A tryptophan close to the start of the target chain offered its broad indole ring at one side of the binding site, which spread from there across short helices, strands and loops. The target was a carbonic anhydrase from Gammaproteobacteria, possibly a single domain of the protein, and the binder was an antibody Fv. Every structure and binding effect described here was predicted by computation, and none was measured in an experiment.

Target sequence: MYWGDLSSEYALCSSGVNQSPVNIVTDNVIEADLPPLVLNPHISEIDMVNNGHTIQANIKGNNTFTNDAGSFNLLQFHFHAPSEHTIDSKSFPLEVHFVHADQDARLAVIGVMFEVGKSNPELAQMWKDMPEANQSKKMLINALTKVKLLPEKKSYYRLNGSLTTPPCTEGVRWFILKDTIEASQEQIDKFHNVIGTDTNRPTQPINARVILQ

Starting design: VH: DVQLQESGPSLVKPSQTLSLTCSVTGDVYPYEPWSWIRKFPGNRLEYMGYVWIIGYTLYNPSLKSRISITRDTSKNQYYLDLNSVTTEDTATYYCANEQFDYWGQGTLVTVSA VL: DIVLTQSPATLSVTPGNSVSLSCRASQSVGNLLHWYQQKSHESPRLLIKAVSTRDSGIPSRFSGSGSGTDFTLSINSVETEDFGMYFCQQTFFGLSTFGGGTKLEIK

Here is the predicted structure of the unmutated complex.
Amino acid sequence: MYWGDLSSEYALCSSGVNQSPVNIVTDNVIEADLPPLVLNPHISEIDMVNNGHTIQANIKGNNTFTNDAGSFNLLQFHFHAPSEHTIDSKSFPLEVHFVHADQDARLAVIGVMFEVGKSNPELAQMWKDMPEANQSKKMLINALTKVKLLPEKKSYYRLNGSLTTPPCTEGVRWFILKDTIEASQEQIDKFHNVIGTDTNRPTQPINARVILQ
Amino acid sequence: DVQLQESGPSLVKPSQTLSLTCSVTGDVYPYEPWSWIRKFPGNRLEYMGYVWIIGYTLYNPSLKSRISITRDTSKNQYYLDLNSVTTEDTATYYCANEQFDYWGQGTLVTVSA
Amino acid sequence: DIVLTQSPATLSVTPGNSVSLSCRASQSVGNLLHWYQQKSHESPRLLIKAVSTRDSGIPSRFSGSGSGTDFTLSINSVETEDFGMYFCQQTFFGLSTFGGGTKLEIK
Repeated sequence: MYWGDLSSEYALCSSGVNQSPVNIVTDNVIEADLPPLVLNPHISEIDMVNNGHTIQANIKGNNTFTNDAGSFNLLQFHFHAPSEHTIDSKSFPLEVHFVHADQDARLAVIGVMFEVGKSNPELAQMWKDMPEANQSKKMLINALTKVKLLPEKKSYYRLNGSLTTPPCTEGVRWFILKDTIEASQEQIDKFHNVIGTDTNRPTQPINARVILQ
Repeated sequence: DVQLQESGPSLVKPSQTLSLTCSVTGDVYPYEPWSWIRKFPGNRLEYMGYVWIIGYTLYNPSLKSRISITRDTSKNQYYLDLNSVTTEDTATYYCANEQFDYWGQGTLVTVSA
Repeated sequence: DIVLTQSPATLSVTPGNSVSLSCRASQSVGNLLHWYQQKSHESPRLLIKAVSTRDSGIPSRFSGSGSGTDFTLSINSVETEDFGMYFCQQTFFGLSTFGGGTKLEIK
């Protein structure tokens, strides 16, 4: 879907040159000595919302990650099926985005791909009674480093991009984790059935951007 | 539960800026978007736009040159500024949460000389 | 932008009779179509969310149906407190929009 063609207020969706998602061509990724992601998560109250486009967990609490780019507080995380990013043109069945902001409201997003495999215990808990469209429910979630929503290794592809939904605002720092995590086909199907449609934006041209690893 | 209340002037002269405040109390998640909606005398509702976090807004294209929606997170206050008003901007102005299940009581703003 | 067209603009009904209000979208909005009631001097009140789900506290005489582009709000056995304005709203794509409204009035 090319949202920039649908409304003038979404002009960046069609005219932006640093848009997300992208296809990561691993042969073109540049080796760098990237600093580790240092996560400081806590048990948190979430408001899990079905906004009609995804299941989104709004976070109440102080969950940060730090990197040489600064310190970022977790605002929310949400899911896309199929994945938005691709790696060597491979689409994944599910992708989660952990959306963060720093004190200046600059965005950083950690993305994690899922493969079909064993049932994911955190998704089993979270999606047991998935809210219907325009409904929400509150629950507690354990610290993100203690649940199967992040891989154990935090190595990543690093690029600059955009929000993947309108207004497609650029200036977003993306950290796409290299390792995948698993969810069962049943869990992926449940998410897709609750939303009723694919939730991914097509990949966008890389243009002059560099992807680091 | 969440409670919303609009405040600001009830009378504004043409060509001036209309400025309203939405004050929010209760069980607030600090990163939810908040919307402004207005109802014209003919009972037509117009969605004006929202603010998510500072600098992340979406505005109705019909208003985009005149509207600014901002927030003060420390006060849980959300602000509407509408520039260069005309009598056509006479309306009752509401703020609402993301799910539109909580609305303020509305504040009538009359634009007249 | 998605345009929502409500019809009729005004609907006169004797209490006790049943009515249907129409909302037509200029393009598919999936199931993200909602209905509001607004009485004089009150804020809009959410009635039906996501086509057919009544909000908490809404009487069972209100029901919603439809899909894609064509949606209906039904009120079985209209009561005197039901008179007022009814609006549909889409939250499917981009900027949310409201329909022009249907005024339900006593015949």

Binder residues carry the prefix H: for the heavy chain or L: for the light chain, and target residues have no prefix. Numbering is sequential along each chain and follows no antibody scheme. Each trial changed the current lead, initially the starting design, and was compared with it.

Trial 1 made the change H:Y29G in CDR-H1, and predicted affinity fell sharply. The tyrosine had lain across the target's strands, touching E45, I46, D47, N58, I59, K60 and K138 and forming a hydrogen bond to E45. With glycine, the model could not place the binder reliably. Losing the ring probably removed a major anchor, and the change was discarded.

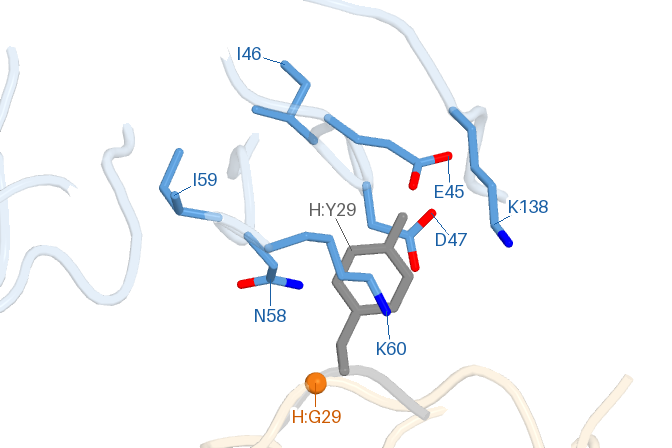
H:Y29G is shown beside E45, I46, D47, N58, I59, K60 and K138, with the old side chain gray, the new one orange and the target's residues blue. Throughout, dashed lines are the polar contacts of just the one model drawn; only those that persist from model to model count as bonds in the text.

Trial 2 introduced L:F93G in CDR-L3, giving a far poorer predicted binder. The phenylalanine had rested against W3, L6 and Y10, a nonpolar and aromatic cluster in the target's N-terminal segment. Glycine had no side chain to cover these residues, and no dependable binding arrangement emerged. In this lead, the ring appeared to secure the light chain's side of the interface, and it was retained.

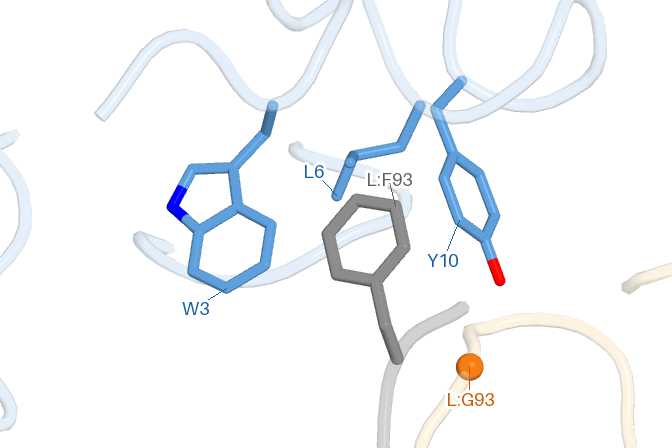
L:F93G is shown with W3, L6 and Y10.

In trial 3, H:W52M in CDR-H2 weakened the modelled interaction. The tryptophan had covered L75 and L107, two leucines on the target's strands, whereas the methionine variant had no trustworthy pose. Methionine is also hydrophobic, so the result suggested that the patch needed the breadth or rigidity of the indole as well. Tryptophan stayed.

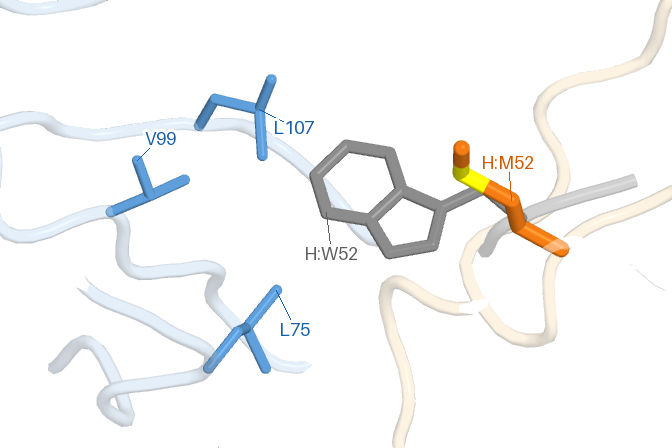
H:W52M is shown with L75, V99 and L107.

Trial 4 tested H:Y29F, and predicted affinity increased. Phenylalanine gave up the hydrogen bond to E45 but kept all the tyrosine's packing partners, while H:W52 gained a contact with V99. Although many residues around this ring were charged, their side chains contain nonpolar carbons on which a ring can rest. The hydroxyl may not have repaid the cost of shedding its water. This design became the current lead.

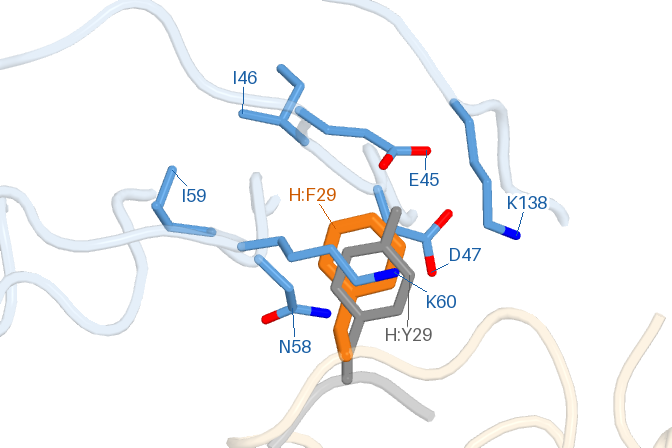
H:Y29F is shown with E45, I46, D47, N58, I59, K60 and K138.

With L:F93D in trial 5, the design was much less likely to bind, by the model. In the current lead, the phenylalanine touched P166 as well as W3, L6 and Y10. Aspartate replaced that broad contact with a small, charged group, and the binder's position became uncertain. As with glycine, the likely problem was that the nonpolar cluster had been left uncovered. The lead was unchanged.

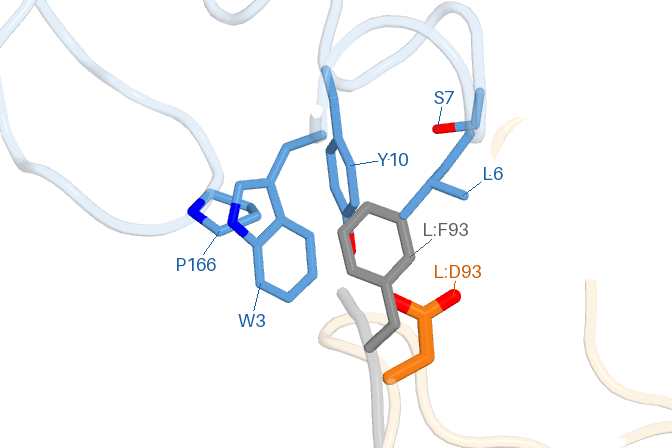
L:F93D is shown with W3, L6, S7, Y10 and P166.

Trial 6 brought in L:G94F, the next position along CDR-L3, and the modelled interaction grew stronger. Glycine had only grazed Y10. The new ring lay against W3, H53, T165 and P166, and its backbone formed a hydrogen bond to Y10. Aromatic and proline rings offer good surfaces for a phenyl group, which plausibly explained the gain. Meanwhile L:F93 lost its contacts with W3 and Y10, so its neighbor seemed to have taken over much of its role. The change was carried forward.

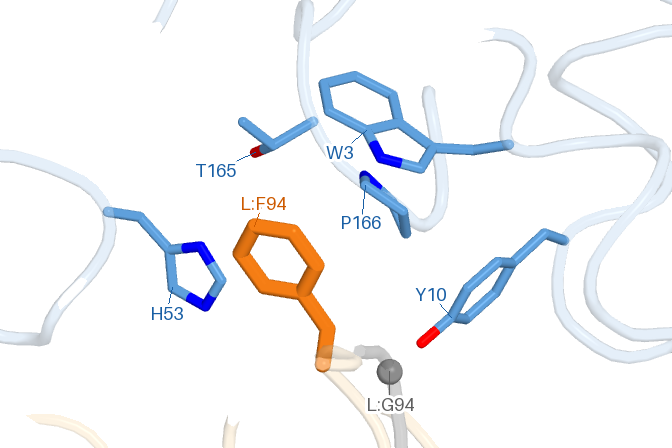
L:G94F is shown with W3, Y10, H53, T165 and P166.

In trial 7, L:L32S in CDR-L1 was predicted to be neutral. Leucine had touched G52, while serine only brushed G52 and A133. Elsewhere, L:H34 gained a contact with A133, H:L58 traded E9 and Y10 for P166, and the hydrogen bonding between H:Q99 and N134 was rearranged. Either the leucine contributed little or these adjustments offset its loss. The current lead kept leucine.

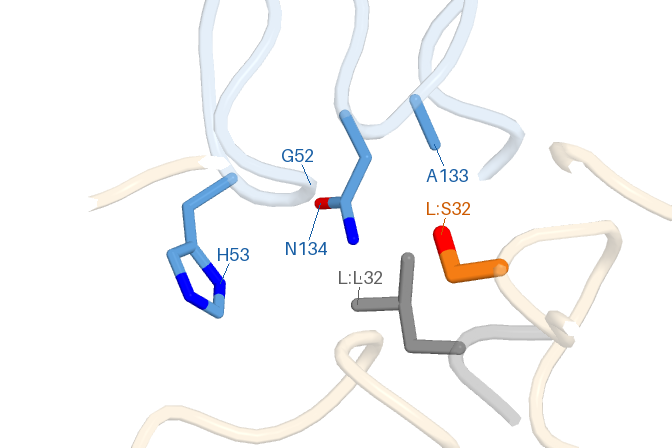
L:L32S is shown with G52, H53, A133 and N134.

Trial 8 made the change H:Y31L in CDR-H1, which was predicted to be strongly deleterious. The tyrosine rested on L75, and in the starting design it had also formed a hydrogen bond to N73. With leucine, the model found no convincing placement for the binder. So modest a contact did not fully explain so large a loss, although the flat ring may also have supported the shape of its loop. The change was dropped.

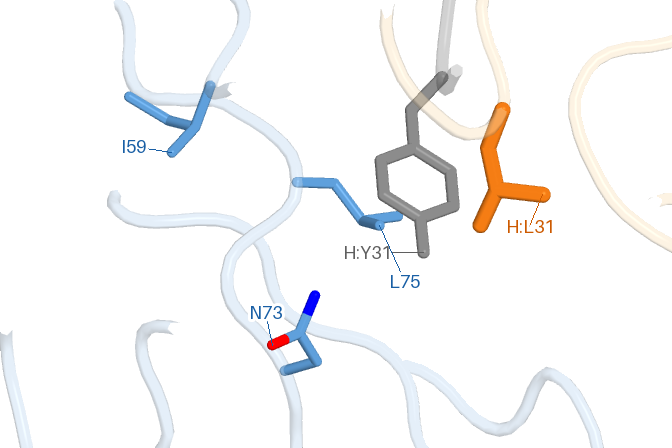
H:Y31L is shown with I59, N73 and L75.

In trial 9, H:F29P caused a large decrease in predicted affinity. Proline made no lasting contact with the surface that phenylalanine had covered, and the binder shifted. H:D27 lost its salt bridges to K60 and K138, while H:L58 and H:P61 moved against L12. Proline both removes the aromatic face and constrains the backbone, and either effect could have dislodged CDR-H1. Phenylalanine remained in the lead.

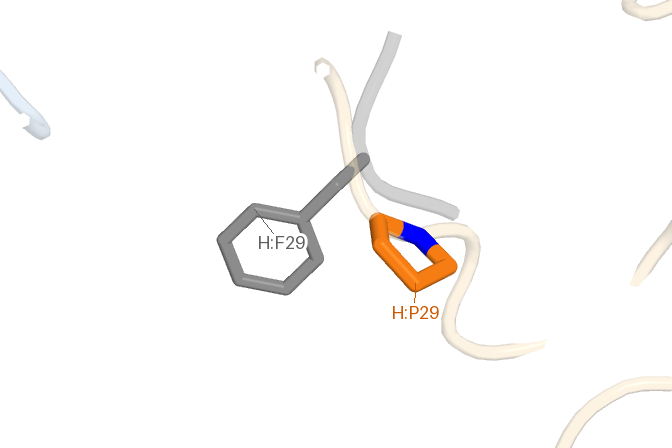
H:F29P is shown with the old binder laid onto the new pose, and no target residue is near enough to be drawn.

Trial 10 introduced L:F93I, and the modelled interaction became far weaker. By now the phenylalanine touched only L6, which isoleucine scarcely reached. The neighboring L:F94 also lost W3 and H53, gaining contact with Y10 instead. Isoleucine branches close to the backbone and may have altered the loop enough to unseat that ring. It was not kept.

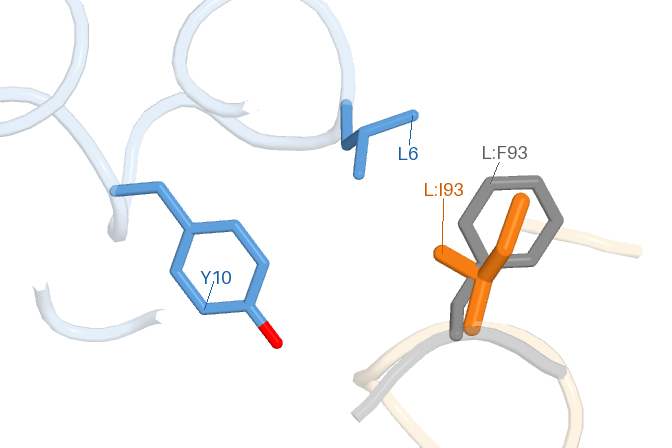
L:F93I is shown with L6 and Y10.

Trial 11 applied L:F93D to the current lead, yielding a better predicted binder. Aspartate exchanged the contact with L6 for a hydrogen bond to Y10, and L:L95 gained packing against E9 and Y10. These gains came despite lost backbone hydrogen bonds from L:T91 to H53 and from L:F94 to Y10, and a lost contact between H:L58 and E9. The same change had been strongly deleterious in the prediction for trial 5, and the two backgrounds differed only by L:G94F. With L:F94 covering W3 and P166, position 93 was apparently free to take a polar role. This design became the current lead.

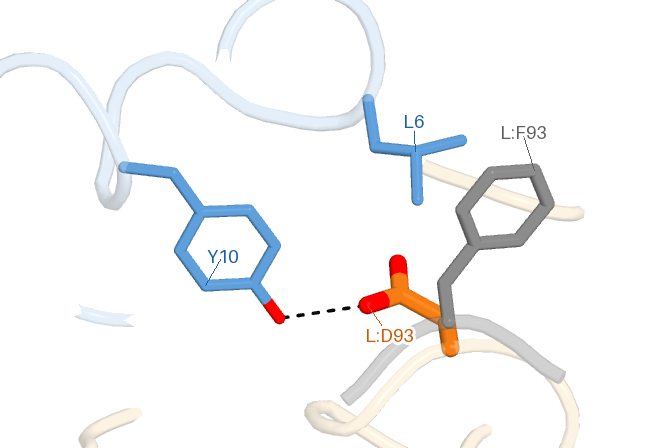
L:F93D is shown with L6 and Y10.

In trial 12, H:Q99L in CDR-H3 raised predicted affinity. Glutamine had formed a hydrogen bond to the backbone of N134 in the starting design, but in the current lead it only lay against V49. Leucine kept that contact and extended its packing to N134 and Q135. A nonpolar side chain probably suited the space beside the valine better than an amide with no steady partner on the target. The leucine was carried forward.

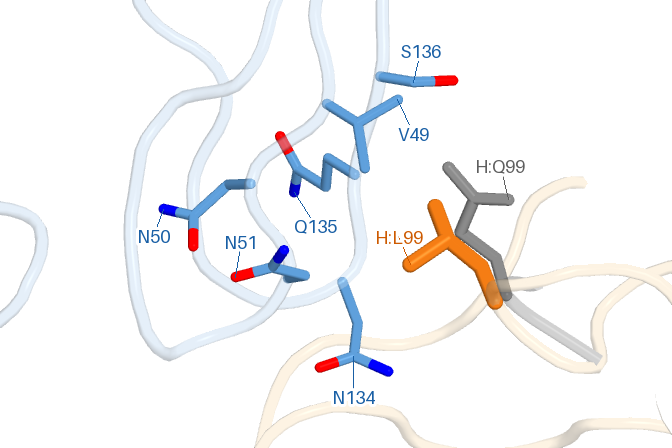
H:Q99L is shown with V49, N50, N51, N134, Q135 and S136.

With L:F94Y in trial 13, predicted affinity was essentially unchanged. Tyrosine touched W3, H53, T165 and P166, just as phenylalanine had, and its hydroxyl added no hydrogen bond to the target. The ring therefore seemed to be the useful feature, with room for a hydroxyl but no reward for it. The lead retained phenylalanine.

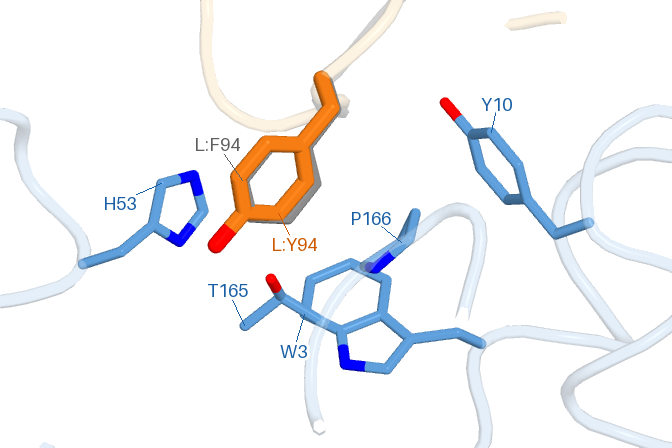
L:F94Y is shown with W3, Y10, H53, T165 and P166.

Trial 14 tested H:F29I, and the design was far less likely to bind, by the model. Of the broad surface covered by phenylalanine, isoleucine reached only D47, and H:W52 lost its contact with V99. Taken with the glycine and proline results, this suggested that the position needed the reach and flat face of an aromatic ring, which hydrophobicity alone could not replace. The change was discarded.

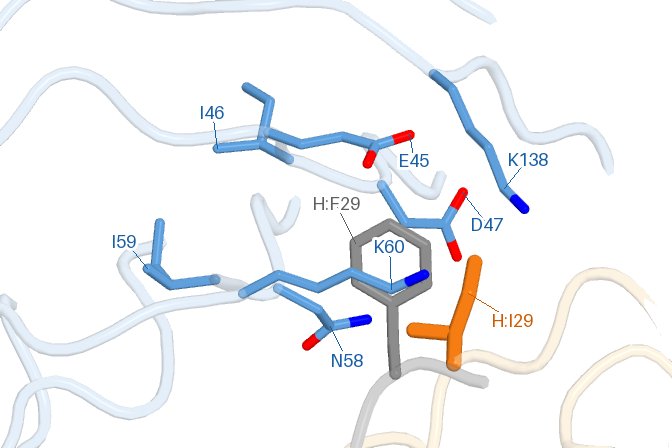
H:F29I is shown with E45, I46, D47, N58, I59, K60 and K138.

In trial 15, H:Y50M in CDR-H2 was predicted to be deleterious. The tyrosine had only skimmed P166, and methionine had no consistent target contact. The greater difference lay at H:W52, which lost L75, V99 and L107, while H:L58 gained P167. The tyrosine may have served mainly within the antibody, holding the nearby tryptophan in position. It stayed in the lead.

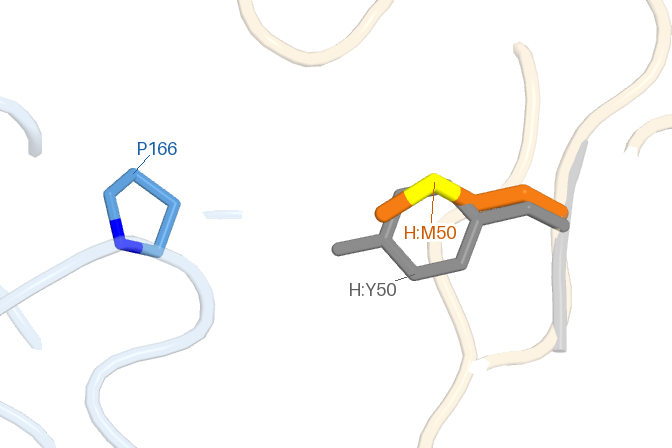
H:Y50M is shown with P166.

Trial 16 introduced L:L32W, and predicted affinity decreased. Where leucine had touched only G52, tryptophan spread over N50, N51, G52, A133 and N134. However, L:H34 lost its hydrogen bond to N134, and the contact with E9 passed from H:P61 to H:L58. The indole may have crowded a largely polar surface, disturbing its hydrogen bonding at a cost that the wider contact did not repay. Leucine was retained.

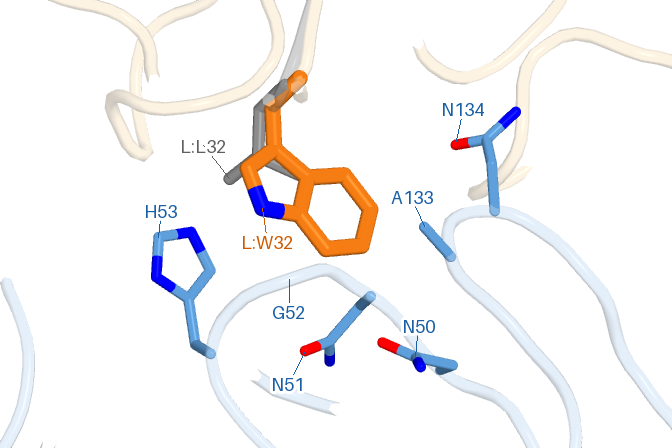
L:L32W is shown with N50, N51, G52, H53, A133 and N134.

The best design overall was the one reached in trial 12, carrying H:Y29F + H:Q99L + L:F93D + L:G94F. It was a far better predicted binder than the starting design, and its interface was modelled with confidence.

Final design: VH: DVQLQESGPSLVKPSQTLSLTCSVTGDVFPYEPWSWIRKFPGNRLEYMGYVWIIGYTLYNPSLKSRISITRDTSKNQYYLDLNSVTTEDTATYYCANELFDYWGQGTLVTVSA VL: DIVLTQSPATLSVTPGNSVSLSCRASQSVGNLLHWYQQKSHESPRLLIKAVSTRDSGIPSRFSGSGSGTDFTLSINSVETEDFGMYFCQQTFDFLSTFGGGTKLEIK

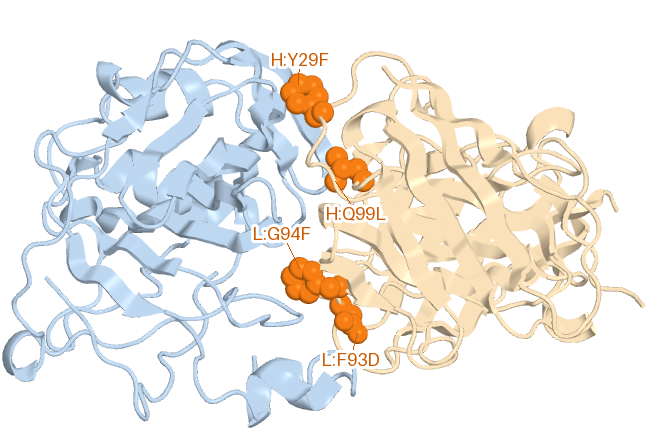
The whole final complex is shown with the target pale blue, the binder pale orange and the side chains that differ from the start as orange spheres.

The predictions favored aromatic rings on three parts of this target. The strand surface around I46, I59 and K60 was best served by phenylalanine at H:29, with the salt bridges from H:D27 to K60 and K138 alongside. The patch formed by L75, V99 and L107 favored tryptophan at H:52, with tyrosine at H:31 and H:50. The site bounded by W3, H53, T165 and P166 accepted either phenylalanine or tyrosine at L:94. Around these anchors, the model preferred leucine at H:99 against V49, and aspartate at L:93 to pair with Y10, but only once L:94 supplied a ring.

The predictions argued against replacing these aromatic residues with small or aliphatic ones, removing the ring at L:93 while L:94 was still glycine, or putting isoleucine at L:93. At L:32 they favored a small or medium side chain over a bulky one, leaving the hydrogen bond between L:H34 and N134 intact.